# Engineering a nanobody against a formate dehydrogenase

A lone tryptophan, in a short loop between helices, marked the binding site on the target, a formate dehydrogenase sequence from Gammaproteobacteria that may represent a single domain. Around it lay methionines, isoleucines and a phenylalanine, bordered by polar side chains.

Target sequence: MSSELDHLIKMINQIASNIAIGENDTVASEKVADHIRRFWAKSMKQQIISYVEQGGDQLQPAAIAAVRLLN

Starting nanobody: QLQLVESGGGLVQAGGSLRLSCTASGSGYDYGWFRQGPGKEREFVAYISDDGRYTYYADSVKGRFTISRDNAKNTLYLQMNSLKSEDTAVYYCAAADSRAPFLFHVWGKGTRVTVSS

A model of the two together, with the target as the first chain:
Amino acid sequence: MSSELDHLIKMINQIASNIAIGENDTVASEKVADHIRRFWAKSMKQQIISYVEQGGDQLQPAAIAAVRLLN
Amino acid sequence: QLQLVESGGGLVQAGGSLRLSCTASGSGYDYGWFRQGPGKEREFVAYISDDGRYTYYADSVKGRFTISRDNAKNTLYLQMNSLKSEDTAVYYCAAADSRAPFLFHVWGKGTRVTVSS
């Protein structure tokens, strides 16, 4: 796993933990996905999408759900 | 309260270079550069982690722009090379707590960059 991908995994888990406080799972995943659409470069999104396709083992459930909402 | 002040904007010829600075009144932050061109929405340009180890760039600037930081001076930089007319924009620095990456909560007022042909 590349150091860039490791850092992207850490970041999306931290985003999910901070955005999703007090939200149900659907709202949480939608907020994380919207954030990534707005702020992440295409290459960052492509890496995390590929990671989820391979199982996404280190991602929190809200992060996995958010990535699946991308496109 | 954290404050961010940009500087270094100005008029530059296409193909030229310009270095933007952003001075922060505190430490412990990840930083980003964003820009807003005429009639456009604000867009991501570059990001740097609090320890400087991780950087990310928008595809449109990759290879031409370099984000860096000097933590001793609480200062963020954007080196812009090979400038194009489409780089004309107001450039904003932004800060996020390192434990909440990309959740930018403090923004500078911006510095204008105009690239002439």
């Amino acid at each position: 796993m590349s150091s860039e991908l490791d850092h992207l995994i850490k970041m999306i888990n931290q985003i999910a933990s901070n955005i999703a406080i007090g939200e149900n799972d659907t709202v949480a995943s939608e907020k994380v996905a919207d954030h990534i659409r707005r702020f992440w470069a295409k290459s960052m999104k492509q890496q995390i999408i590929s990671y989820v396709e391979q199982g996404g083992d280190q991602l929190q459930p809200a992060a996995i759900a958010a990535v699946r909402l991308l496109n | 309260q954290l404050q961010l002040v940009e500087s270094g904007g100005g008029l530059v010829q296409a193909g030229g270079s310009l270095r933007l600075s952003c001075t922060a009144s505190g430490s412990g932050y990840d930083y980003g550069w964003f820009r807003q061109g005429p009639g456009k929405e604000r867009e991501f340009v570059a990001y740097i982690s609090d320890d400087g180890r991780y950087t990310y760039y928008a595809d449109s600037v990759k290879g031409r722009f370099t984000i860096s930081r000097d933590n001793a001076k609480n200062t963020l930089y954007l080196q812009m090379n090979s400038l194009k007319s489409e780089d004309t924009a107001v450039y904003y620095c932004a800060a996020a707590d390192s434990r909440a990456p990309f959740l930018f909560h403090v923004w500078g007022k911006g510095t204008r960059v105009t690239v002439s042909s």

All structures and binding effects described here were computed, and only experiments could confirm them. Residues are numbered sequentially along each chain, without an antibody numbering scheme.

In the starting model, binder residues 99 to 103, in the third hypervariable loop, lay across the site, with Phe102 against target Trp40 and its neighbors. Binder Tyr56 rested on the target's first helix. Each variant was made from the working design, the best so far, and compared with it. Replacements were carried forward only where stated.

## 1. F102W

The replacement F102W was predicted to stabilize the complex. Binder Phe102 had packed against target Met11, His35, Phe39, Trp40 and Met44, with a backbone hydrogen bond to His35. Tryptophan preserved all of this and also reached target Ile15, suggesting that its larger ring filled the hydrophobic pocket more completely. Trp102 entered the working design.

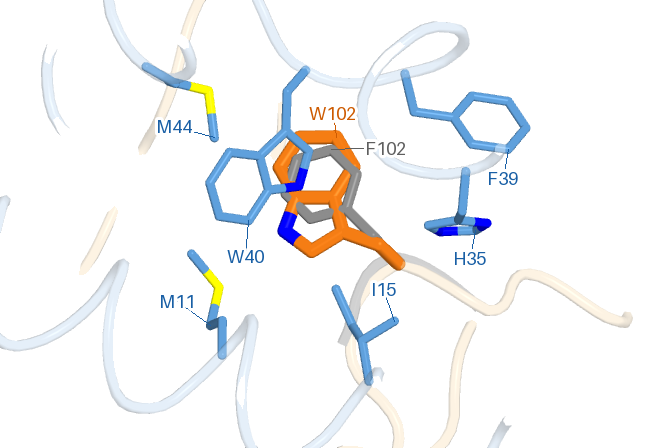
F102W among target Met11, Ile15, His35, Phe39, Trp40 and Met44, with the old side chain gray, the new one orange and target residues blue. The close-ups each come from a single predicted structure, whose polar contacts are dashed; the text goes by what most predictions agree on, which may be fewer bonds.

## 2. W102N

W102N was computed to be unfavorable. Asparagine still touched target Met11 and Ile15 and formed hydrogen bonds to His35 and Trp40, but it gave up the packing against His35, Phe39, Trp40 and Met44. The backbone bond from binder Arg99 to target Asn18 also disappeared. The new polar bonds, and some added packing by binder Phe44 and Tyr47, apparently could not repay these losses.

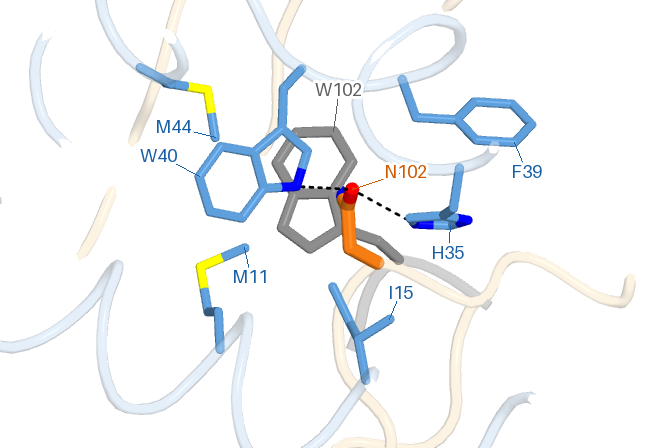
W102N, with target residues including Met11, His35 and Trp40.

## 3. R99Y

The prediction for R99Y was neutral, so arginine stayed. Both residues formed a backbone hydrogen bond to target Asn18, a kind of interaction that can survive a considerable change of side chain.

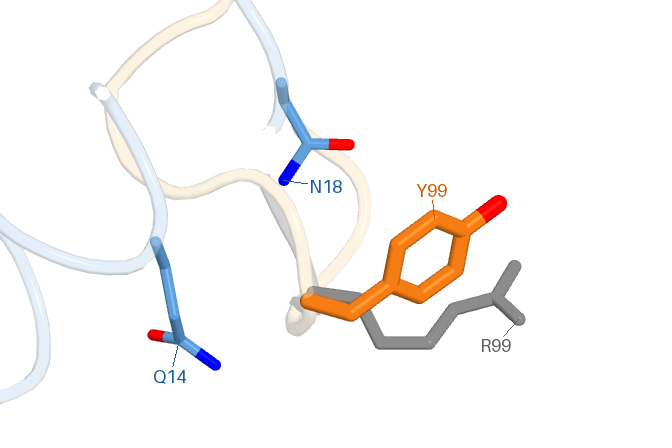
R99Y beside target Gln14 and Asn18.

## 4. S98N and W102L

Together, S98N and W102L were predicted to be strongly deleterious. Binder Ser98 had only grazed target Gln14, whereas Trp102 had occupied the pocket. The variant could not be placed reliably on the target, leaving its contacts unknown. Loss of the large ring was a plausible cause, but the effects of the two replacements could not be separated.

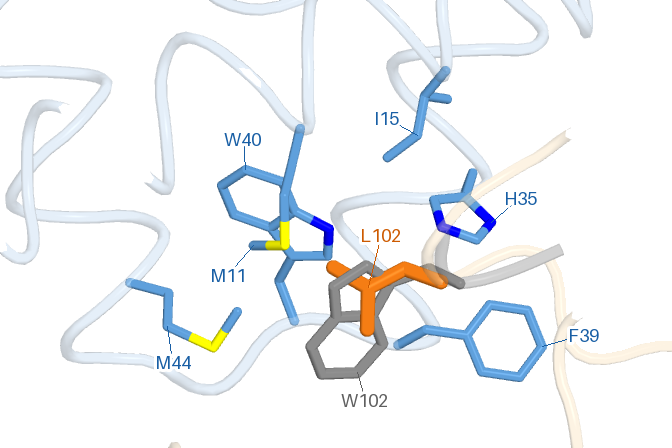
W102L amid target residues including Ile15, Phe39 and Trp40.

## 5. R99S

R99S was computed to be favorable and joined the working design. Serine kept the same backbone hydrogen bond to target Asn18, so the contacts did not explain the gain. Since bulky tyrosine had merely matched arginine, a small side chain may have been easier to accommodate in this part of the loop.

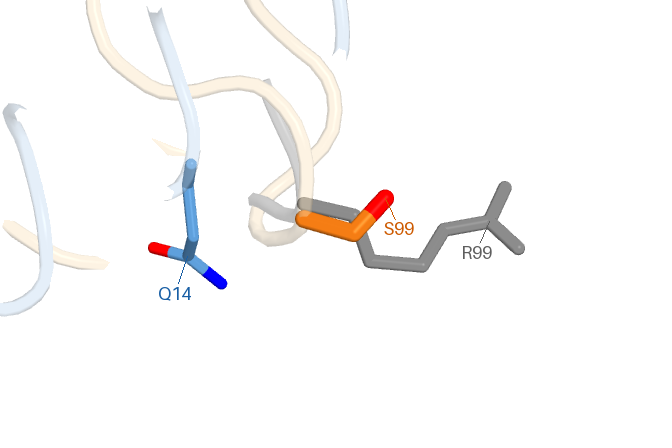
R99S near target Gln14.

## 6. S98G

S98G was predicted to destabilize the complex greatly. Serine had made only glancing contact with target Gln14, and glycine made no consistent contact, a difference too small to account for the result. One possibility was that serine supported the shape of the binding loop, which the more flexible glycine could not do.

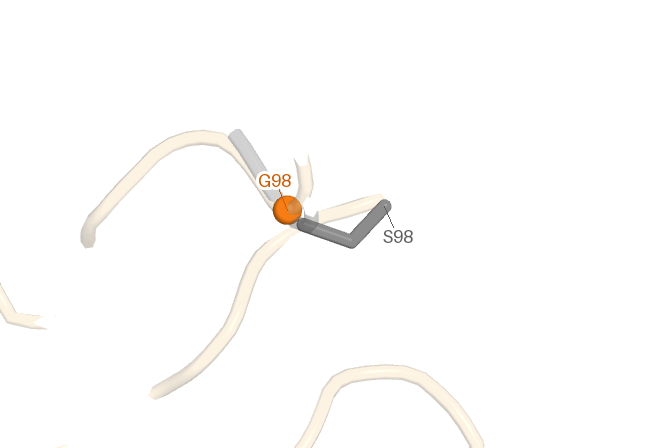
S98G, with no target residue close enough to be drawn.

## 7. W102M and L103I

Pairing W102M with L103I was computed to be unfavorable. Methionine retained packing against target Met11, Phe39 and Trp40 and the backbone bond to His35, but no longer packed against Ile15, His35 or Met44. Binder Leu103 had touched target Ile15, Asn18, Ile19 and His35, while isoleucine reached only Ile19. Both positions thus covered less of the site, and new contacts from binder Tyr47 and Phe104 apparently did not compensate.

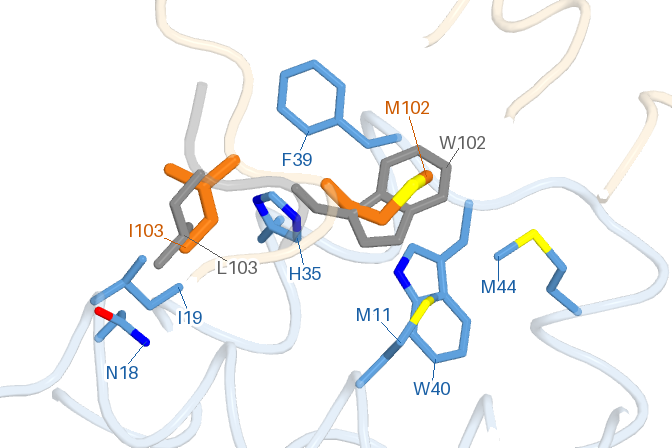
W102M and L103I, with target residues including Met11, Ile19 and Trp40.

## 8. Y56N and W102I

The variant carrying Y56N and W102I was predicted to be highly deleterious. Binder Tyr56 had lain against target Glu4, His7, Leu8, Met11 and Met44 and formed a hydrogen bond to His7. With both this ring and that of Trp102 removed, no dependable binding arrangement emerged. Either loss could have been responsible.

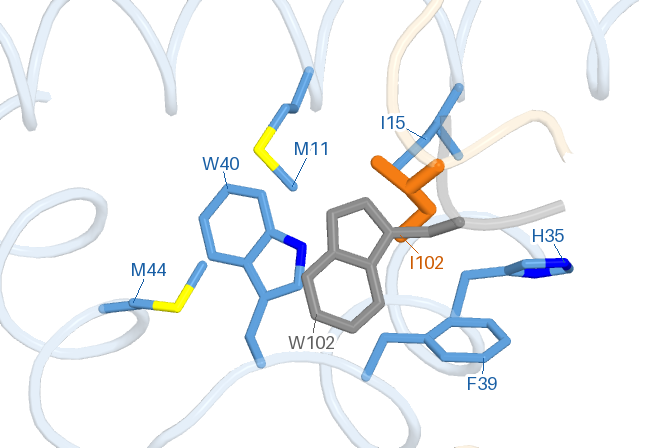
W102I among target residues including Met11, Trp40 and Met44.

## 9. W102F and L103V

W102F with L103V was computed to be very unfavorable, and the binder's position became uncertain. Phenylalanine had been accommodated in the starting design, but with leucine beside it. Shrinking both side chains may have withdrawn too much hydrophobic surface around target Ile15, which Trp102 and Leu103 had both touched.

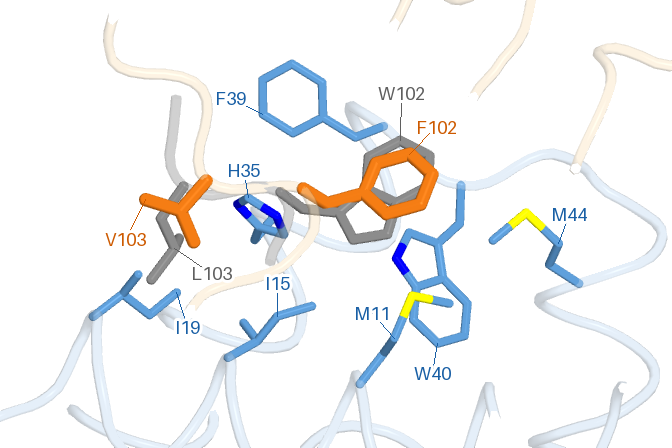
W102F and L103V, with target residues including Ile15, Ile19 and His35.

## 10. D97P

D97P was predicted to be neutral and was not retained. Neither aspartate nor proline made lasting contact with the target. The loop seemed to tolerate both the loss of a charge and a more constrained backbone here.

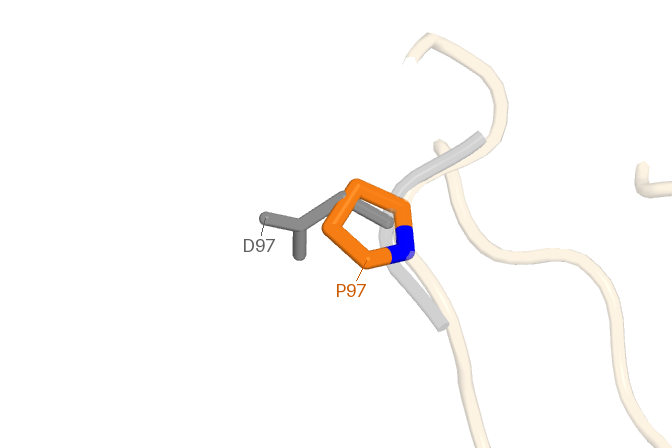
D97P, with no target residue near enough to appear.

## 11. A100N and W102L

Combining A100N and W102L was predicted to destabilize the complex severely. Binder Ala100 had only brushed target Asn18, and the variant's model was too uncertain to reveal new contacts. Leucine at 102 had now fared badly with two different partners, which cast suspicion on it without isolating its effect.

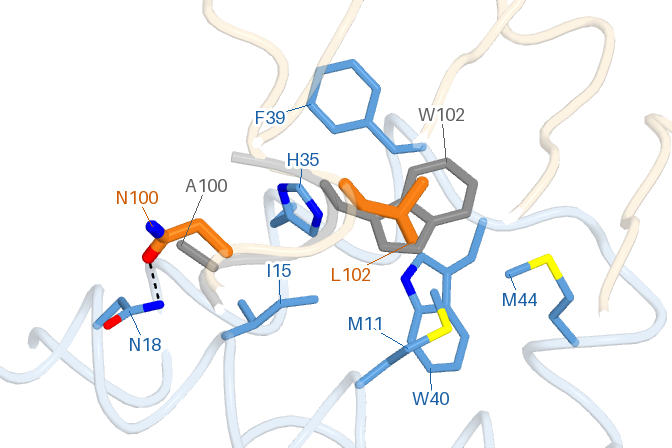
W102L and A100N, with target residues including Asn18, Phe39 and Trp40.

## 12. W102V

On its own, W102V was predicted to be strongly deleterious, and it left no trustworthy model of the complex. Valine is hydrophobic but short, and probably could not span the pocket from target Ile15 to Met44 as tryptophan had. Nonpolar character alone appeared insufficient.

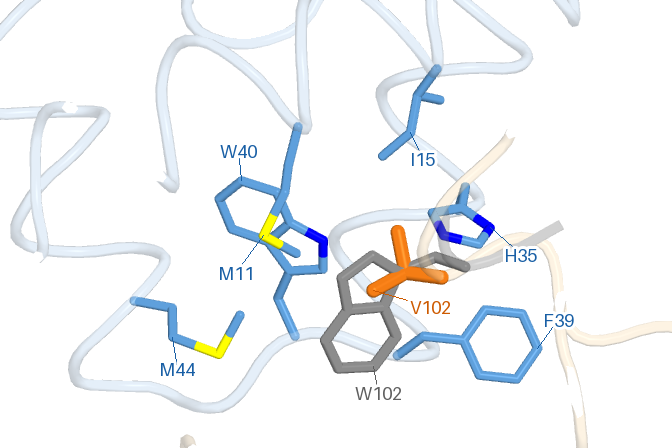
W102V among target residues including Ile15, Trp40 and Met44.

## 13. Y56V and S99H

The replacements Y56V and S99H were jointly computed to be highly unfavorable. The binder could not be positioned with confidence, so the fate of the backbone bond from residue 99 to target Asn18 was unknown. Valine lacked the ring and hydroxyl that tyrosine had presented to the target's first helix, a likely liability, although the new histidine may also have contributed.

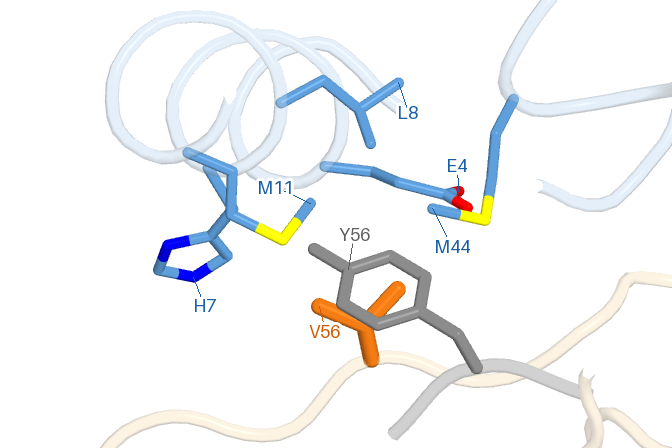
Y56V beside target Glu4, His7, Leu8, Met11 and Met44.

## 14. W102Q

W102Q was predicted to destabilize the complex by a wide margin. Glutamine kept the backbone bond to target His35 and added a hydrogen bond to Trp40, but reproduced none of tryptophan's packing. Binder Phe44, Tyr47 and Phe104 gained contacts without rescuing the variant. As with asparagine, an amide seemed a poor match for a pocket rich in methionines and aromatic rings.

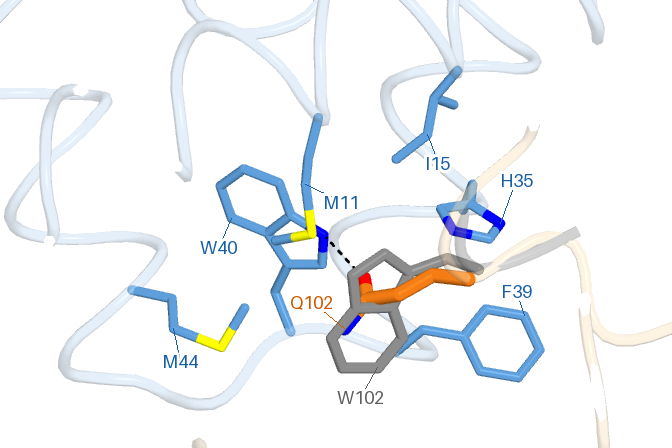
W102Q, with target residues including His35, Phe39 and Trp40.

## 15. D50W and L103I

D50W together with L103I was predicted to be neutral, leaving the working design unchanged. Binder position 50 had no persistent target contact as either aspartate or tryptophan. Ile103 kept leucine's contacts with target Asn18 and Ile19 but lost those with Ile15 and His35. Either that loss mattered little or the two replacements offset each other.

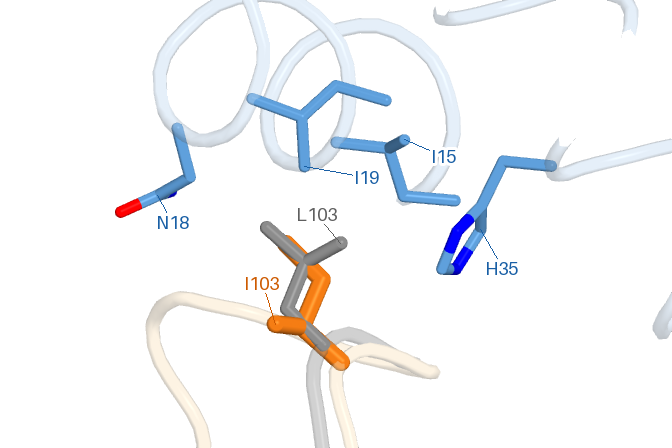
L103I beside target Ile15, Asn18, Ile19 and His35.

## 16. P101A

P101A was computed to be unfavorable. Like proline, alanine packed against target Met11 and Gln14. It even added a backbone hydrogen bond to Gln14, while binder Tyr47 gained contact with target Met11. The contacts therefore offered no explanation, but proline's ring may have helped hold the backbone in shape next to Trp102.

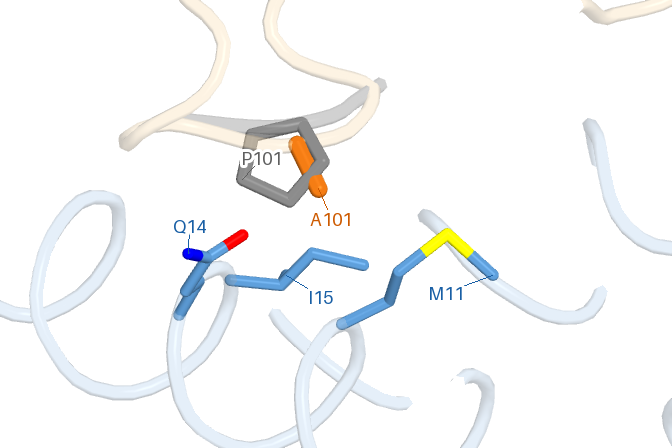
P101A near target Met11, Gln14 and Ile15.

## 17. S98Y and W102F

S98Y combined with W102F was predicted to be severely deleterious. Tyr98, like serine, scarcely met target Gln14, and Phe102 kept tryptophan's contacts except that with target Ile15. Binder Phe44 and Tyr47 gained some packing. The penalty exceeded the difference between phenylalanine and tryptophan in the first variant, hinting that replacing Ser98 carried a cost not visible in the contacts.

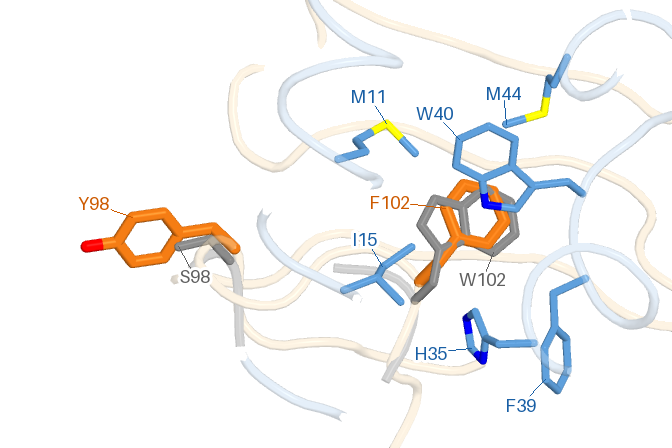
W102F and S98Y, with target residues including Met11, Ile15 and Trp40.

## 18. L103I and H105F

L103I with H105F was predicted to be beneficial, and both passed into the working design. Ile103 again touched target Asn18 and Ile19 while giving up Ile15 and His35. Neither histidine nor phenylalanine at 105 engaged the target consistently. Elsewhere, binder Asp59 gained a hydrogen bond to target Ser43, and binder Phe104 settled against target Phe39. The benefit may thus have been indirect, and it could not be assigned to either replacement alone.

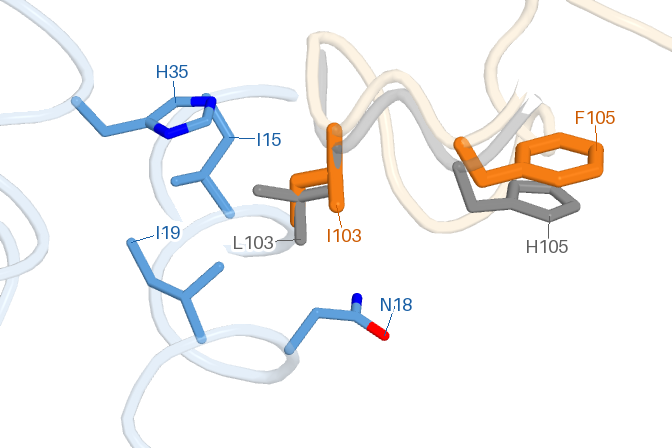
L103I and H105F, with target Ile15, Asn18, Ile19 and His35.

## 19. Y56L

Y56L was computed to be strongly unfavorable and gave no reliable binding geometry. Leucine could supply neither tyrosine's hydrogen bond to target His7 nor its flat surface against Glu4, His7, Leu8, Met11 and Met44. This single replacement pointed to a need for tyrosine, in keeping with the paired asparagine and valine variants, but did not distinguish the ring's role from the hydroxyl's.

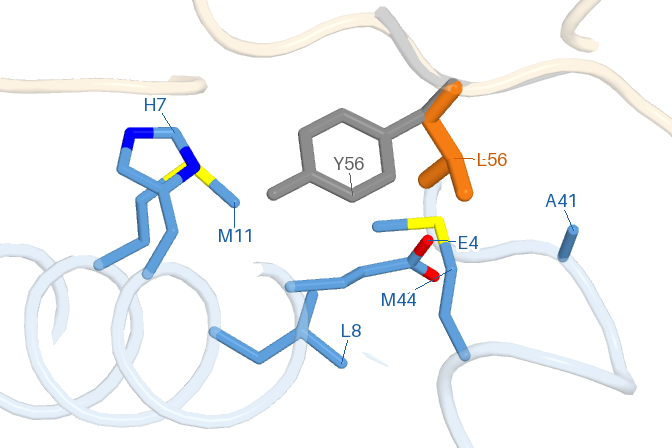
Y56L laid onto the earlier design's pose, beside target Glu4, His7, Leu8, Met11, Ala41 and Met44.

## The final design and the target's preferences

The best design was variant 18, which carried R99S, F102W, L103I and H105F and was predicted to form a far more favorable complex than the starting nanobody.

Final sequence: QLQLVESGGGLVQAGGSLRLSCTASGSGYDYGWFRQGPGKEREFVAYISDDGRYTYYADSVKGRFTISRDNAKNTLYLQMNSLKSEDTAVYYCAAADSSAPWIFFVWGKGTRVTVSS

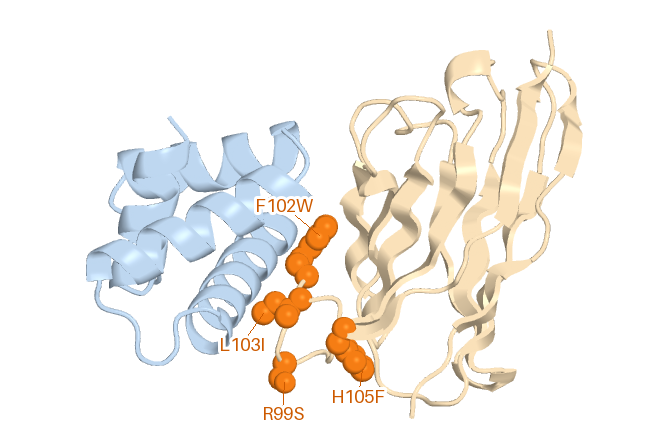
The whole final complex, with the target pale blue, the binder pale orange and side chains that differ from the start as orange spheres.

The final interface was modelled with confidence, and the predictions favored two aromatic anchors on the binder. Position 102 was best served by tryptophan, which packed against target Met11, Ile15, Phe39, Trp40 and Met44 and made a backbone bond to His35. Position 56 favored tyrosine, lying along the target's first helix and hydrogen-bonding to His7. Around these anchors, binder Phe34 and Phe104 met target Phe39, and binder Asp59 and Lys62 bonded to target Ser43.

Within the binder's loop, the predictions favored serine at 98 and 99, proline at 101, and leucine or isoleucine at 103 against target Asn18 and Ile19, with isoleucine accompanying a gain only alongside Phe105. They argued against smaller or polar residues at 102, against removing Tyr56, and against altering Ser98 or Pro101, whose apparent value could not be read from their contacts.